# Substitutions in a Minibinder for ATP Synthase Subunit Delta

The target is ATP synthase subunit delta from a candidate division TM6 bacterium, part of the enzyme that makes ATP. The binder is a minibinder of 93 residues. Structures and outcomes alike were computed, not measured: each binding effect was judged from a predicted model of the complex, and whether any of these designs really binds is unknown.

Target sequence: MNGKDKLAGKYAQAFVNLYAEKITEEQFFNIMQAHDILSEDNDILLLLEFPFVKEDKKKFIDKFLKKFSLIKEFSGLLNMLIDSHRIVLFVEILEFILWEFQDHTKKIYFDIAASDELSKSEIEIIKRFLMKLSNSDIIYKYSIDKKLIAGLRALSSNFLWQYSVSAKLQKVKRALLEGSL

Starting design: MLKEELRILGRRLIRYMYAFLDNPDDIESEEAEEFIENYNKLINEYIKLFIKIFFDGDDSEEDLEKLEELVEKSDKFEEKFDIDEFIERYKKR

Computed backbone of the complex, before any changes:
């Protein structure tokens, strides 16, 4: 782990320790979306290093947080990064916050994709399967990907569970198909 | 289109900022003081326009006119100060 990763991790750990109770599941996904957008194009972050007049800086930060649906507690973090000329770390800090939140709350994130739309009851079956497999509560995102060959995929943010889920998910897929037959 | 022109101008101003941050410590130079004063004026105008167009979603004809005027000011700024030559002069000190 290089020095920048270590520093970003410290910011993220501090943020989660202070504000975990304010990070809803909706905020978790807002943070994830912000991370994904800013990873592709961080020009708006670089603008934060401009020599702002103090009132314009506060207004810009407030608008920035509203745009990405981030809670106001991020403004303190942004101001610290601006003052230390470390604004580019913000993207990495968001990623580590997602990891720290999962560890702090003892939850595991799964990205669930299906080739065809699943009913609420089918999603609940998959959810309970993943909870039993991981022995953990889960946070999940669900999407449809018609390019899926296997018909159902679940990817964990925790690398350990990616390997164990693949083989066992085929059993859930077979159960769903046999129930249909 | 309006948001794309705003982004292009922003990247230009960011380039000026990074070139300026590598500037030598000679802040008493009249040329350096003029550079800083003019750059700060551009930034202040840009930030106000960025908030209005990008965050608030305003795209009035008045906003377009202000953006075009700001691009012209940035062109004159770059022409006056030749950013690459300015940096080379101060780095050689």
């Amino acid at each position: 782990m290089n020095g920048k990763d270590k520093l970003a991790g410290k910011y993220a750990q501090a943020f989660v320790n202070l504000y975990a109770e304010k990070i809803t599941e909706e905020q978790f996904f807002n943070i994830m979306q912000a991370h994904d957008i800013l990873s592709e194009d961080n020009d708006i972050l670089l603008l934060l290093e401009f020599p702002f007049v103090k009132e314009d800086k506060k207004k810009f930060i407030d608008k920035f947080l509203k745009k990405f649906s981030l809670i106001k507690e991020f403004s303190g973090l942004l101001n610290m990064l601006i003052d230390s000329h470390r604004i580019v770390l913000f993207v990495e800090i968001l990623e580590f916050i997602l990891w720290e939140f999962q560890d702090h709350t003892k939850k595991i994130y799964f990205d669930i994709a299906a080739s065809d739309e699943l009913s609420k009851s089918e999603i609940e079956i998959i959810k309970r399967f993943l909870m039993k497999l991981s022995n953990s509560d889960i946070i999940y995102k669900y999407s449809i990907d018609k390019k899926l060959i296997a018909g159902l995929r679940a990817l964990s943010s925790n690398f350990l569970w990616q390997y164990s889920v693949s083989a066992k998910l085929q059993k859930v897929k077979r159960a769903l198909l046999e129930g249909s037959l | 289109m309006l948001k794309e022109e705003l982004r292009i101008l922003g990247r230009r101003l960011i380039r000026y900022m990074y070139a300026f941050l590598d500037n030598p410590d000679d802040i008493e130079s009249e040329e350096a003081e003029e550079f800083i004063e003019n750059y700060n004026k551009l930034i202040n105008e840009y930030i106000k326009l960025f908030i209005k167009i990008f965050f608030d979603g305003d795209d009035s004809e008045e906003d377009l006119e202000k953006l075009e005027e700001l691009v012209e000011k940035s062109d004159k700024f770059e022409e006056k100060f030749d950013i690459d030559e300015f940096i080379e002069r101060y780095k050689k000190r």

In its predicted complex, the starting design met the target with its first two helices. Oily binder side chains lay against a largely oily patch: Ile14 on the target's Leu46, Leu47 and Phe50, Phe50 on Ile44, Leu47 and Phe60, and Phe55 on Ile44, Phe60, Lys63, Phe64 and Lys67. Charged pairs sat around this patch. The binder's Arg7 and Arg11 paired with the target's Asp41 and Asp43, its Lys48 with Asp56, and its Asp56 with Lys63. Each step below was made from the best design so far and compared with it.

**Step 1.** The substitutions were Phe50 to Tyr, in helix 2, and Glu68 to Arg, in helix 3. Honestly, the double mutant looked like an improvement in predicted binding. Phe50 had rested on the target's Ile44, Leu47 and Phe60; Tyr50 kept Leu47 and Phe60 but let go of Ile44. Residue 68 had no lasting contact with the target before or after. Tyrosine preserves the aromatic ring, which may be why the site tolerated it, but the contacts do not explain the gain, and the two changes were not separated. Tyr50 and Arg68 were carried forward.

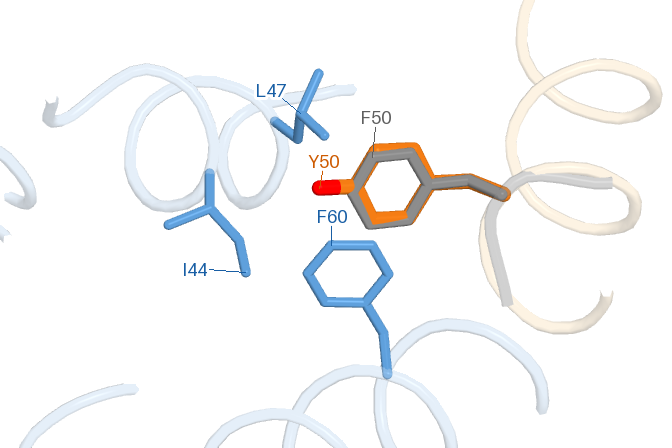
Binder Phe50 to Tyr, with the old side chain in gray, the new one in orange and the target's Ile44, Leu47 and Phe60 in blue. Dashes in these pictures mark polar contacts in a single prediction; some don't hold up in repeat predictions, and the text doesn't count them.

**Step 2.** The substitution was Phe55 to Leu, in helix 2. With this change alone, the binder was predicted to bind the target far less avidly. Phe55 had covered a wide stretch of the target: Ile44, Phe60, Lys63, Phe64 and Lys67. The model of the Leu55 variant was too uncertain for its contacts to be read. Leucine is smaller and has no ring, so it may have filled this site less well in that binder. The best design so far kept Phe55.

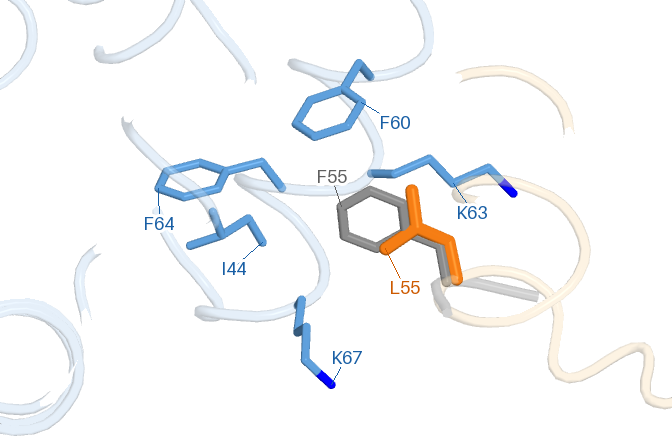
Binder Phe55 to Leu, laid onto the earlier design's pose, near target residues Ile44, Phe60, Lys63, Phe64 and Lys67.

**Step 3.** Three substitutions were made together: Ile14 to Val in helix 1, Ser29 to Arg in a loop, and Asn44 to Ser in helix 2. As a result, predicted affinity toward the target was largely lost. Ile14 had pressed against the target's Leu46, Leu47 and Phe50, Asn44 had only grazed Pro51, Phe52 and Val53, and Ser29 had made no steady contact. The new complex was not modelled with confidence, so the replacements' contacts are unknown. Valine's smaller side chain may have served that oily contact less well, but this step could not separate the three changes. None was kept.

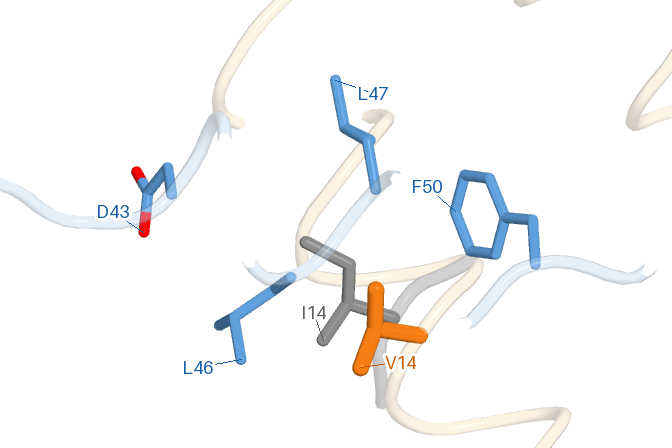
Binder Ile14 to Val, near target residues Asp43, Leu46, Leu47 and Phe50.

**Step 4.** Here Ile14 to Val was the only substitution. The way I see it, this was a heavy loss for predicted binding. The old contacts were again those of Ile14 with the target's Leu46, Leu47 and Phe50, and again no trustworthy placement came back for the variant. Because nothing else had changed, the loss belonged to valine in this particular binder, perhaps because it is the smaller side chain. Ile14 stayed.

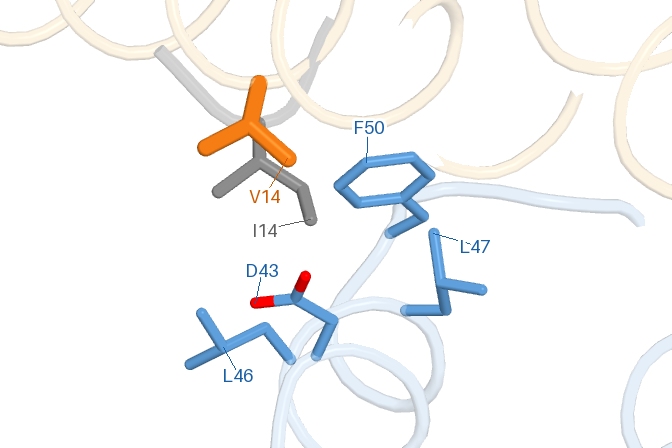
The single substitution Ile14 to Val in the binder, beside the target's Asp43, Leu46, Leu47 and Phe50.

**Step 5.** Ile14 to Val was paired with Asp63 to Thr, in helix 3. The variant showed greatly reduced predicted binding to the target. Asp63 had made no steady contact with the target, whereas Ile14 held the same three oily residues as before. The model was once more too uncertain to show what either replacement did. Since valine alone had already fared this badly, the threonine need not be blamed, though it brought no visible rescue. The best design so far was unchanged.

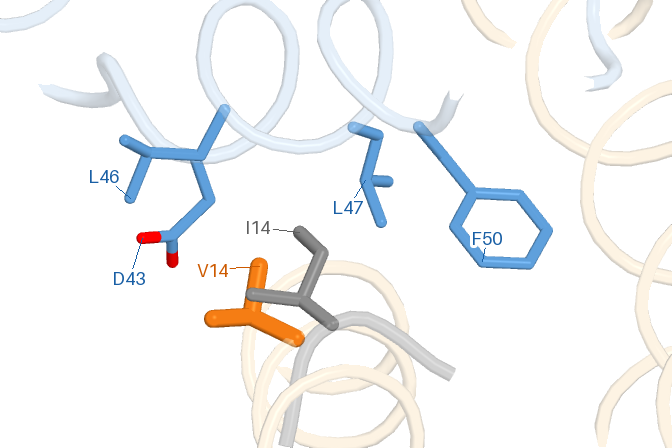
Binder Ile14 to Val, from the pair with Asp63 to Thr, with target residues Asp43, Leu46, Leu47 and Phe50.

**Step 6.** Three helix 2 substitutions came together: Tyr39 to Leu, Asn44 to Ser and Phe55 to Leu. Honestly, this triple mutant looked like an improvement in predicted binding. Tyr39 had only brushed the target's Phe50, while Leu39 rested firmly against it. Asn44's light touches gave way to a hydrogen bond between Ser44 and the target's Asp56. Leu55 kept Phe60, Lys63, Phe64 and Lys67, losing only Ile44. The binder also shifted on the target, and among other changes Ile14 no longer reached Phe50. Leu55 had failed alone in step 2, so its new partners probably made it workable, but their shares cannot be divided. Leu39, Ser44 and Leu55 were all carried forward.

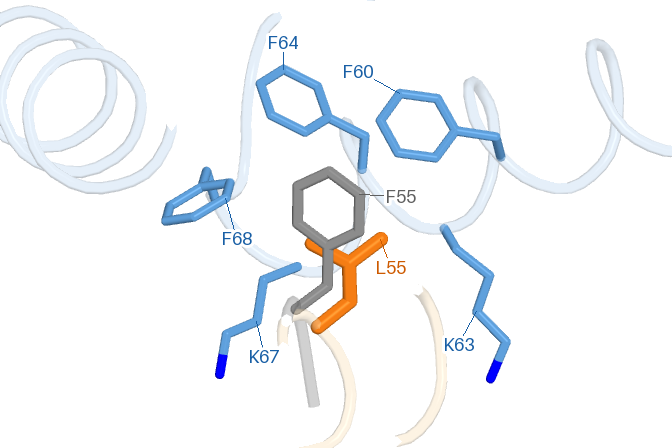
Binder Phe55 to Leu, with the old binder laid onto the new pose, near target residues Phe60, Lys63, Phe64, Lys67 and Phe68.

**Step 7.** The substitution was Phe54 to Gln, in helix 2. With it, the binder was predicted to bind the target far less avidly. Phe54 had made only a glancing contact with the target's Lys67, and the variant's own position could not be modelled reliably. Glutamine swaps a large aromatic side chain for a polar one, but so slight a contact does not explain so large a loss. Phe54 was kept.

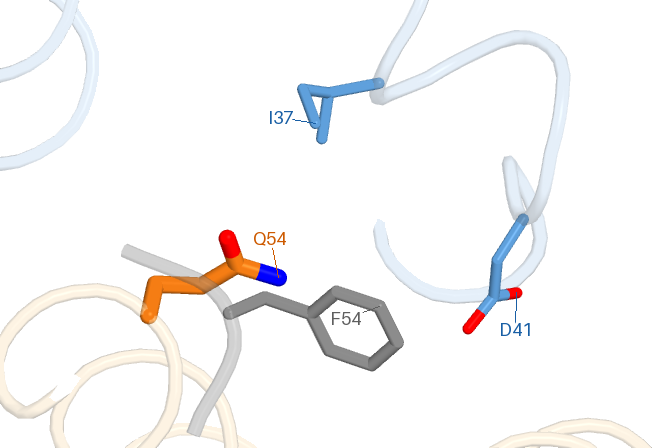
Binder Phe54 to Gln, laid onto the earlier design's pose, with the target's Ile37 and Asp41.

**Step 8.** The substitution was Tyr50 to Val, at the helix 2 position changed in step 1. As a result, predicted affinity toward the target was largely lost. In the best design so far, Tyr50 lay on the target's Ile44 and Phe60. No dependable pose was found with Val50. Valine is oily but small and has no ring, which suggests that an aromatic side chain matters here. Tyr50 stayed.

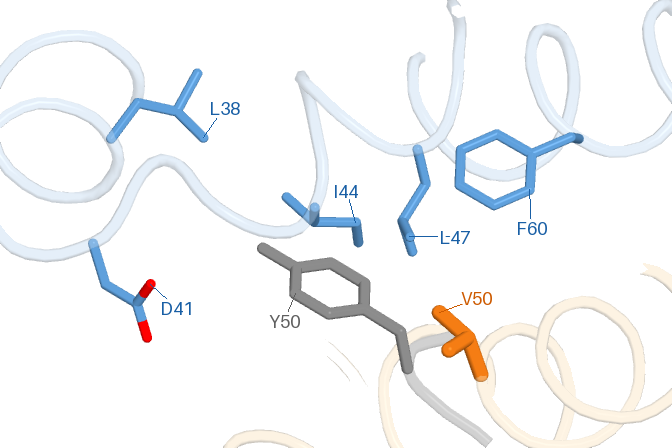
Binder Tyr50 to Val, near target residues Leu38, Asp41, Ile44, Leu47 and Phe60.

**Step 9.** The substitutions were Leu21 to Ala in helix 1, with Ile43 to Leu and Leu55 to Met in helix 2. The way I see it, the set was a heavy loss for predicted binding. Leu21 had just grazed the target's Pro51. Ile43 had held Leu47, Phe50 and Val53, and Leu55 had covered Phe60, Lys63, Phe64 and Lys67. The variant's placement was too doubtful to compare. All three replacements are nonpolar, so polarity is an unlikely cause, and the step does not show which one did the harm. All three were dropped.

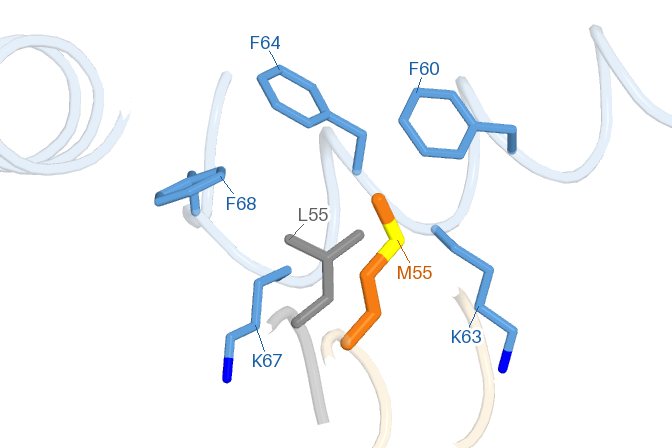
Binder Leu55 to Met, near target residues Phe60, Lys63, Phe64, Lys67 and Phe68.

**Step 10.** Gly10 to Asn, in helix 1, was combined with Lys48 to Val, in helix 2. The variant showed greatly reduced predicted binding to the target. Gly10 had lightly touched the target's Asp43 and Leu47, and Lys48 had lightly touched Asp56. The altered binder could not be placed with confidence. Valine removes a positive charge near an acidic residue, which may have contributed, but the asparagine was never tested apart from it. Gly10 and Lys48 were retained.

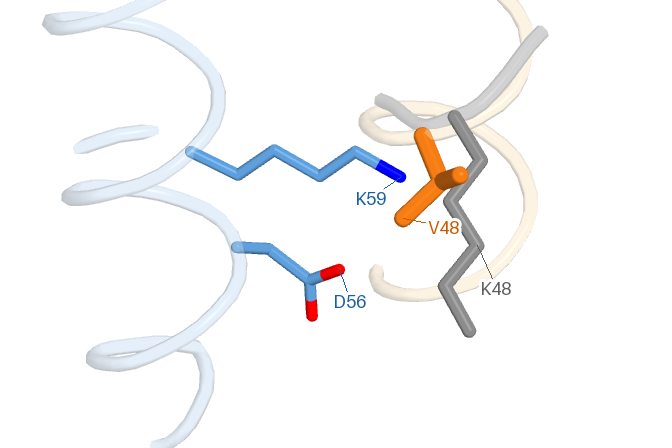
Binder Lys48 to Val, laid onto the earlier design's pose, near the target's Asp56 and Lys59.

**Step 11.** Ile14 to Val was made alone, now in the binder carrying Leu39, Ser44 and Leu55. Honestly, this mutant looked like an improvement in predicted binding. Ile14 had been touching the target's Asp43, Leu46 and Leu47, and Val14 touched the same three. The contacts therefore do not explain the gain. The surroundings had changed since steps 3 to 5, however: residue 14 no longer reached Phe50, so the smaller side chain may have had less to lose. Val14 was carried forward.

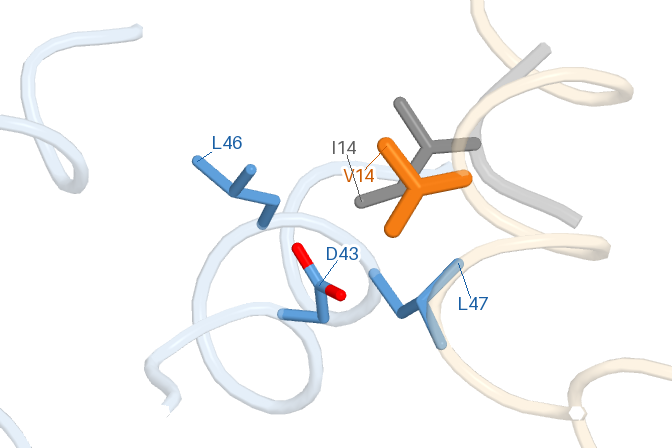
Binder Ile14 to Val, beside the target's Asp43, Leu46 and Leu47.

**Step 12.** Three helix 2 substitutions were combined: Ile36 to Leu, Ile43 to Tyr and Ile51 to Gln. With them, the binder was predicted to bind the target far less avidly. Leu36 kept its contact with the target's Phe52, but Tyr43 lost Phe50 and Gln51 lost Lys59. The binder shifted, and its Leu39 and Asn40 also came away from Phe50. A few contacts were gained, including a hydrogen bond from the backbone of binder Phe54 to Lys67. Polar glutamine may suit an oily contact poorly, but the blame cannot be divided. The best design so far stood.

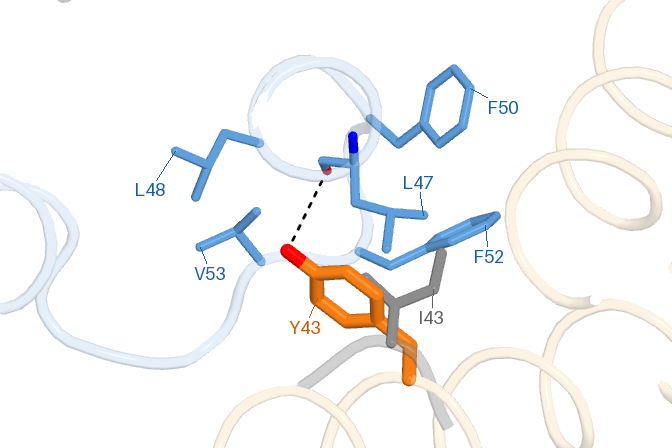
Binder Ile43 to Tyr, near target residues Leu47, Leu48, Phe50, Phe52 and Val53.

**Step 13.** The substitutions were Arg11 to Asn and Val14 to Arg in helix 1, and Leu55 to Ile in helix 2. As a result, predicted affinity was neither clearly gained nor lost. Arg11's salt bridge with the target's Asp43 became a hydrogen bond from Asn11, while Arg14 formed a new salt bridge with that same aspartate and gave up Leu47. Ile55 kept all four of Leu55's contacts. One charged pair replacing another may account for the balance. The set was not carried forward.

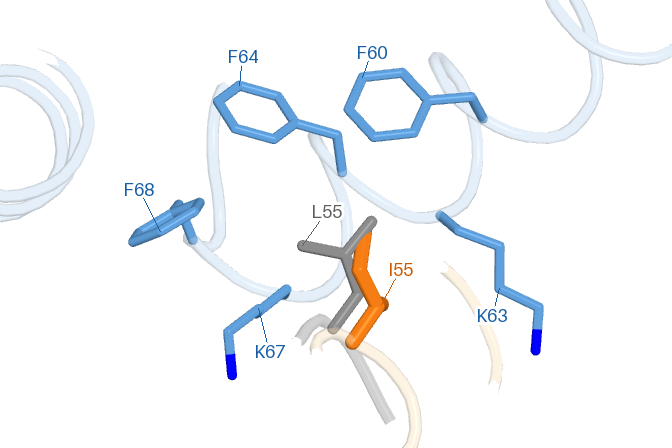
Binder Leu55 to Ile, near target residues Phe60, Lys63, Phe64, Lys67 and Phe68.

**Step 14.** Leu13 to Ile and Val14 to Glu, in helix 1, were joined by Tyr50 to Arg, in helix 2. The way I see it, this combination was a heavy loss for predicted binding. Leu13 had rested on the target's Leu47, Val14 on Asp43, Leu46 and Leu47, and Tyr50 on Ile44 and Phe60. The new arrangement could not be modelled with confidence. Glutamate would bring a negative charge toward the negative Asp43, a likely handicap, though not one isolated here. All three original residues stayed.

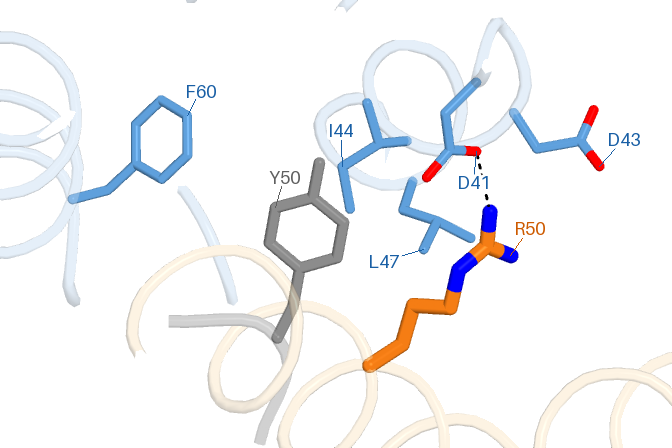
Binder Tyr50 to Arg, near target residues Asp41, Asp43, Ile44, Leu47 and Phe60.

**Step 15.** The helix 2 substitutions were Ile43 to Val, Tyr50 to Pro and Leu55 to Phe. The variant showed greatly reduced predicted binding to the target. Ile43 had held Leu47, Phe50 and Val53, Tyr50 had held Ile44 and Phe60, and Leu55 had held Phe60, Lys63, Phe64 and Lys67. None of the replacements could be placed reliably. Proline lacks tyrosine's aromatic ring, a plausible part of the trouble, but the three effects remain tangled. The best design so far did not change.

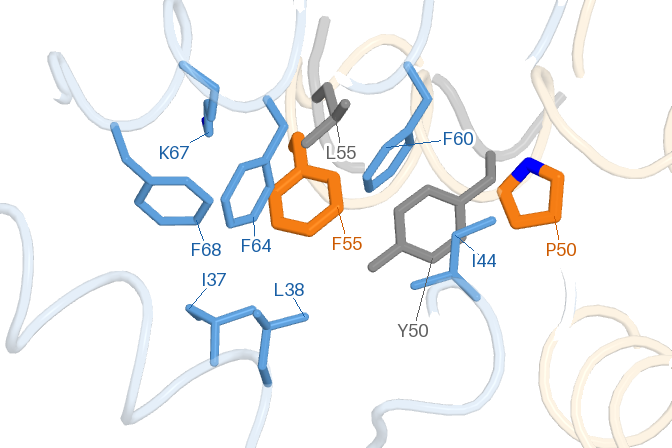
Binder Leu55 to Phe and Tyr50 to Pro, laid onto the earlier design's pose, near target residues Ile37, Leu38, Ile44, Phe60, Phe64, Lys67 and Phe68.

**Step 16.** Leu2 to Ile, in helix 1, was paired with Phe54 to Gln, in helix 2. Honestly, the double mutant looked like a large step backward in predicted binding. Residue 2 had no steady contact with the target before or after. Phe54's light touch on Lys67 vanished with Gln54, the binder shifted, Ile47 lost Val53, and Leu55 lost Lys67. This agreed with step 7, where glutamine alone had failed, though these small contact losses hardly account for the size of the drop. Leu2 and Phe54 were kept.

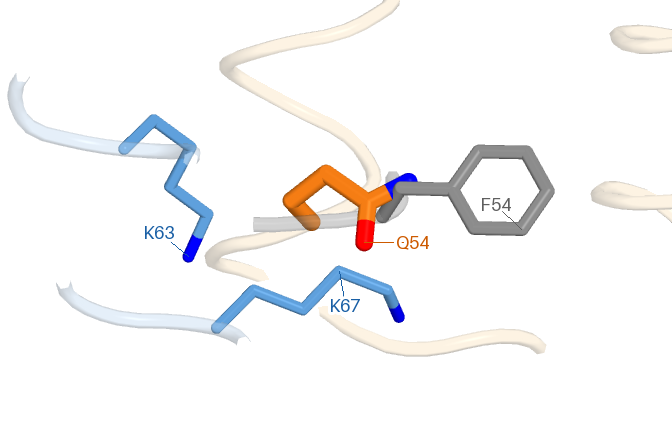
Binder Phe54 to Gln, with the old binder laid onto the new pose, near the target's Lys63 and Lys67.

**Step 17.** The substitutions, all in helix 2, were Ile43 to Val, Lys48 to Tyr and Asp56 to Asn. With them, the binder was predicted to bind the target less avidly. Val43 kept all of Ile43's contacts with Leu47, Phe50 and Val53. Tyr48 lost the light touch on the target's Asp56, and Asn56 only skimmed Lys63, where the binder's Asp56 had formed a salt bridge. Losing that charge pair may have cost the most, but the changes were not tested singly. None was adopted.

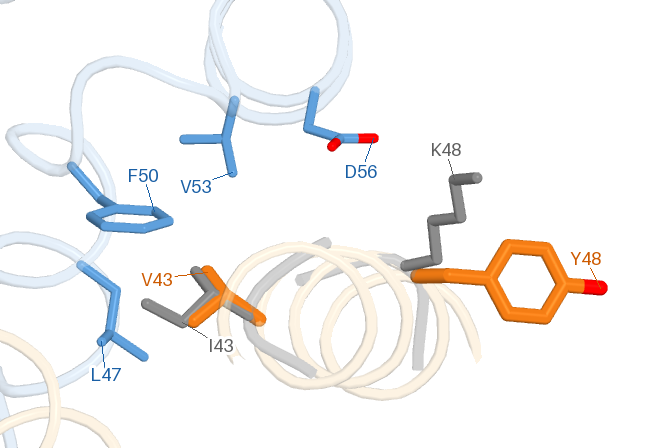
Binder Ile43 to Val and Lys48 to Tyr, near target residues Leu47, Phe50, Val53 and Asp56.

The overall best was the design from step 11. It differs from the start by Val14, Leu39, Ser44, Tyr50, Leu55 and Arg68, was predicted to bind far better than the start, and was modelled with confidence.

Final design: MLKEELRILGRRLVRYMYAFLDNPDDIESEEAEEFIENLNKLISEYIKLYIKIFLDGDDSEEDLEKLRELVEKSDKFEEKFDIDEFIERYKKR

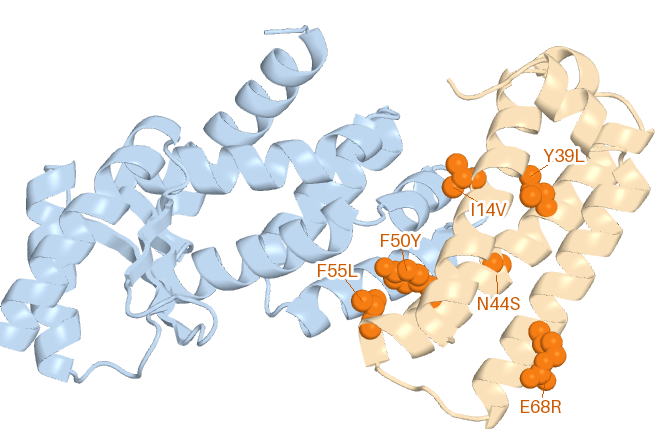
The whole final complex, with the target in pale blue, the binder in pale orange and the side chains that differ from the start as orange spheres.

What does this target want from a binder? The predictions favor two helices that lay oily side chains over the target's Ile44, Leu46, Leu47, Phe50, Phe60 and Phe64, with charges matched around them. At binder position 50 they favor an aromatic residue: valine alone failed badly, and arginine and proline failed in company. Position 55 favors leucine in the final setting; isoleucine was tolerated within a neutral set, while methionine and phenylalanine appeared only in losing sets. Position 43 is best left as isoleucine, and position 51 likewise, though their replacements were never tested alone. Phe54 also seems worth keeping, for reasons the contacts do not show.

Among the charges, the predictions favor positive binder residues facing the target's Glu40, Asp41 and Asp43, and a negative residue at position 56 facing Lys63. Arginine at position 14 was tolerated in company, whereas glutamate there belonged to a heavily losing set. Ser44, with its hydrogen bond to the target's Asp56, arrived in a winning set but has no proof of its own. The broadest lesson is that context matters: Val14 and Leu55 each failed alone in an earlier binder, yet both belong to the best one. A substitution that fails once may deserve another trial after its neighbors change.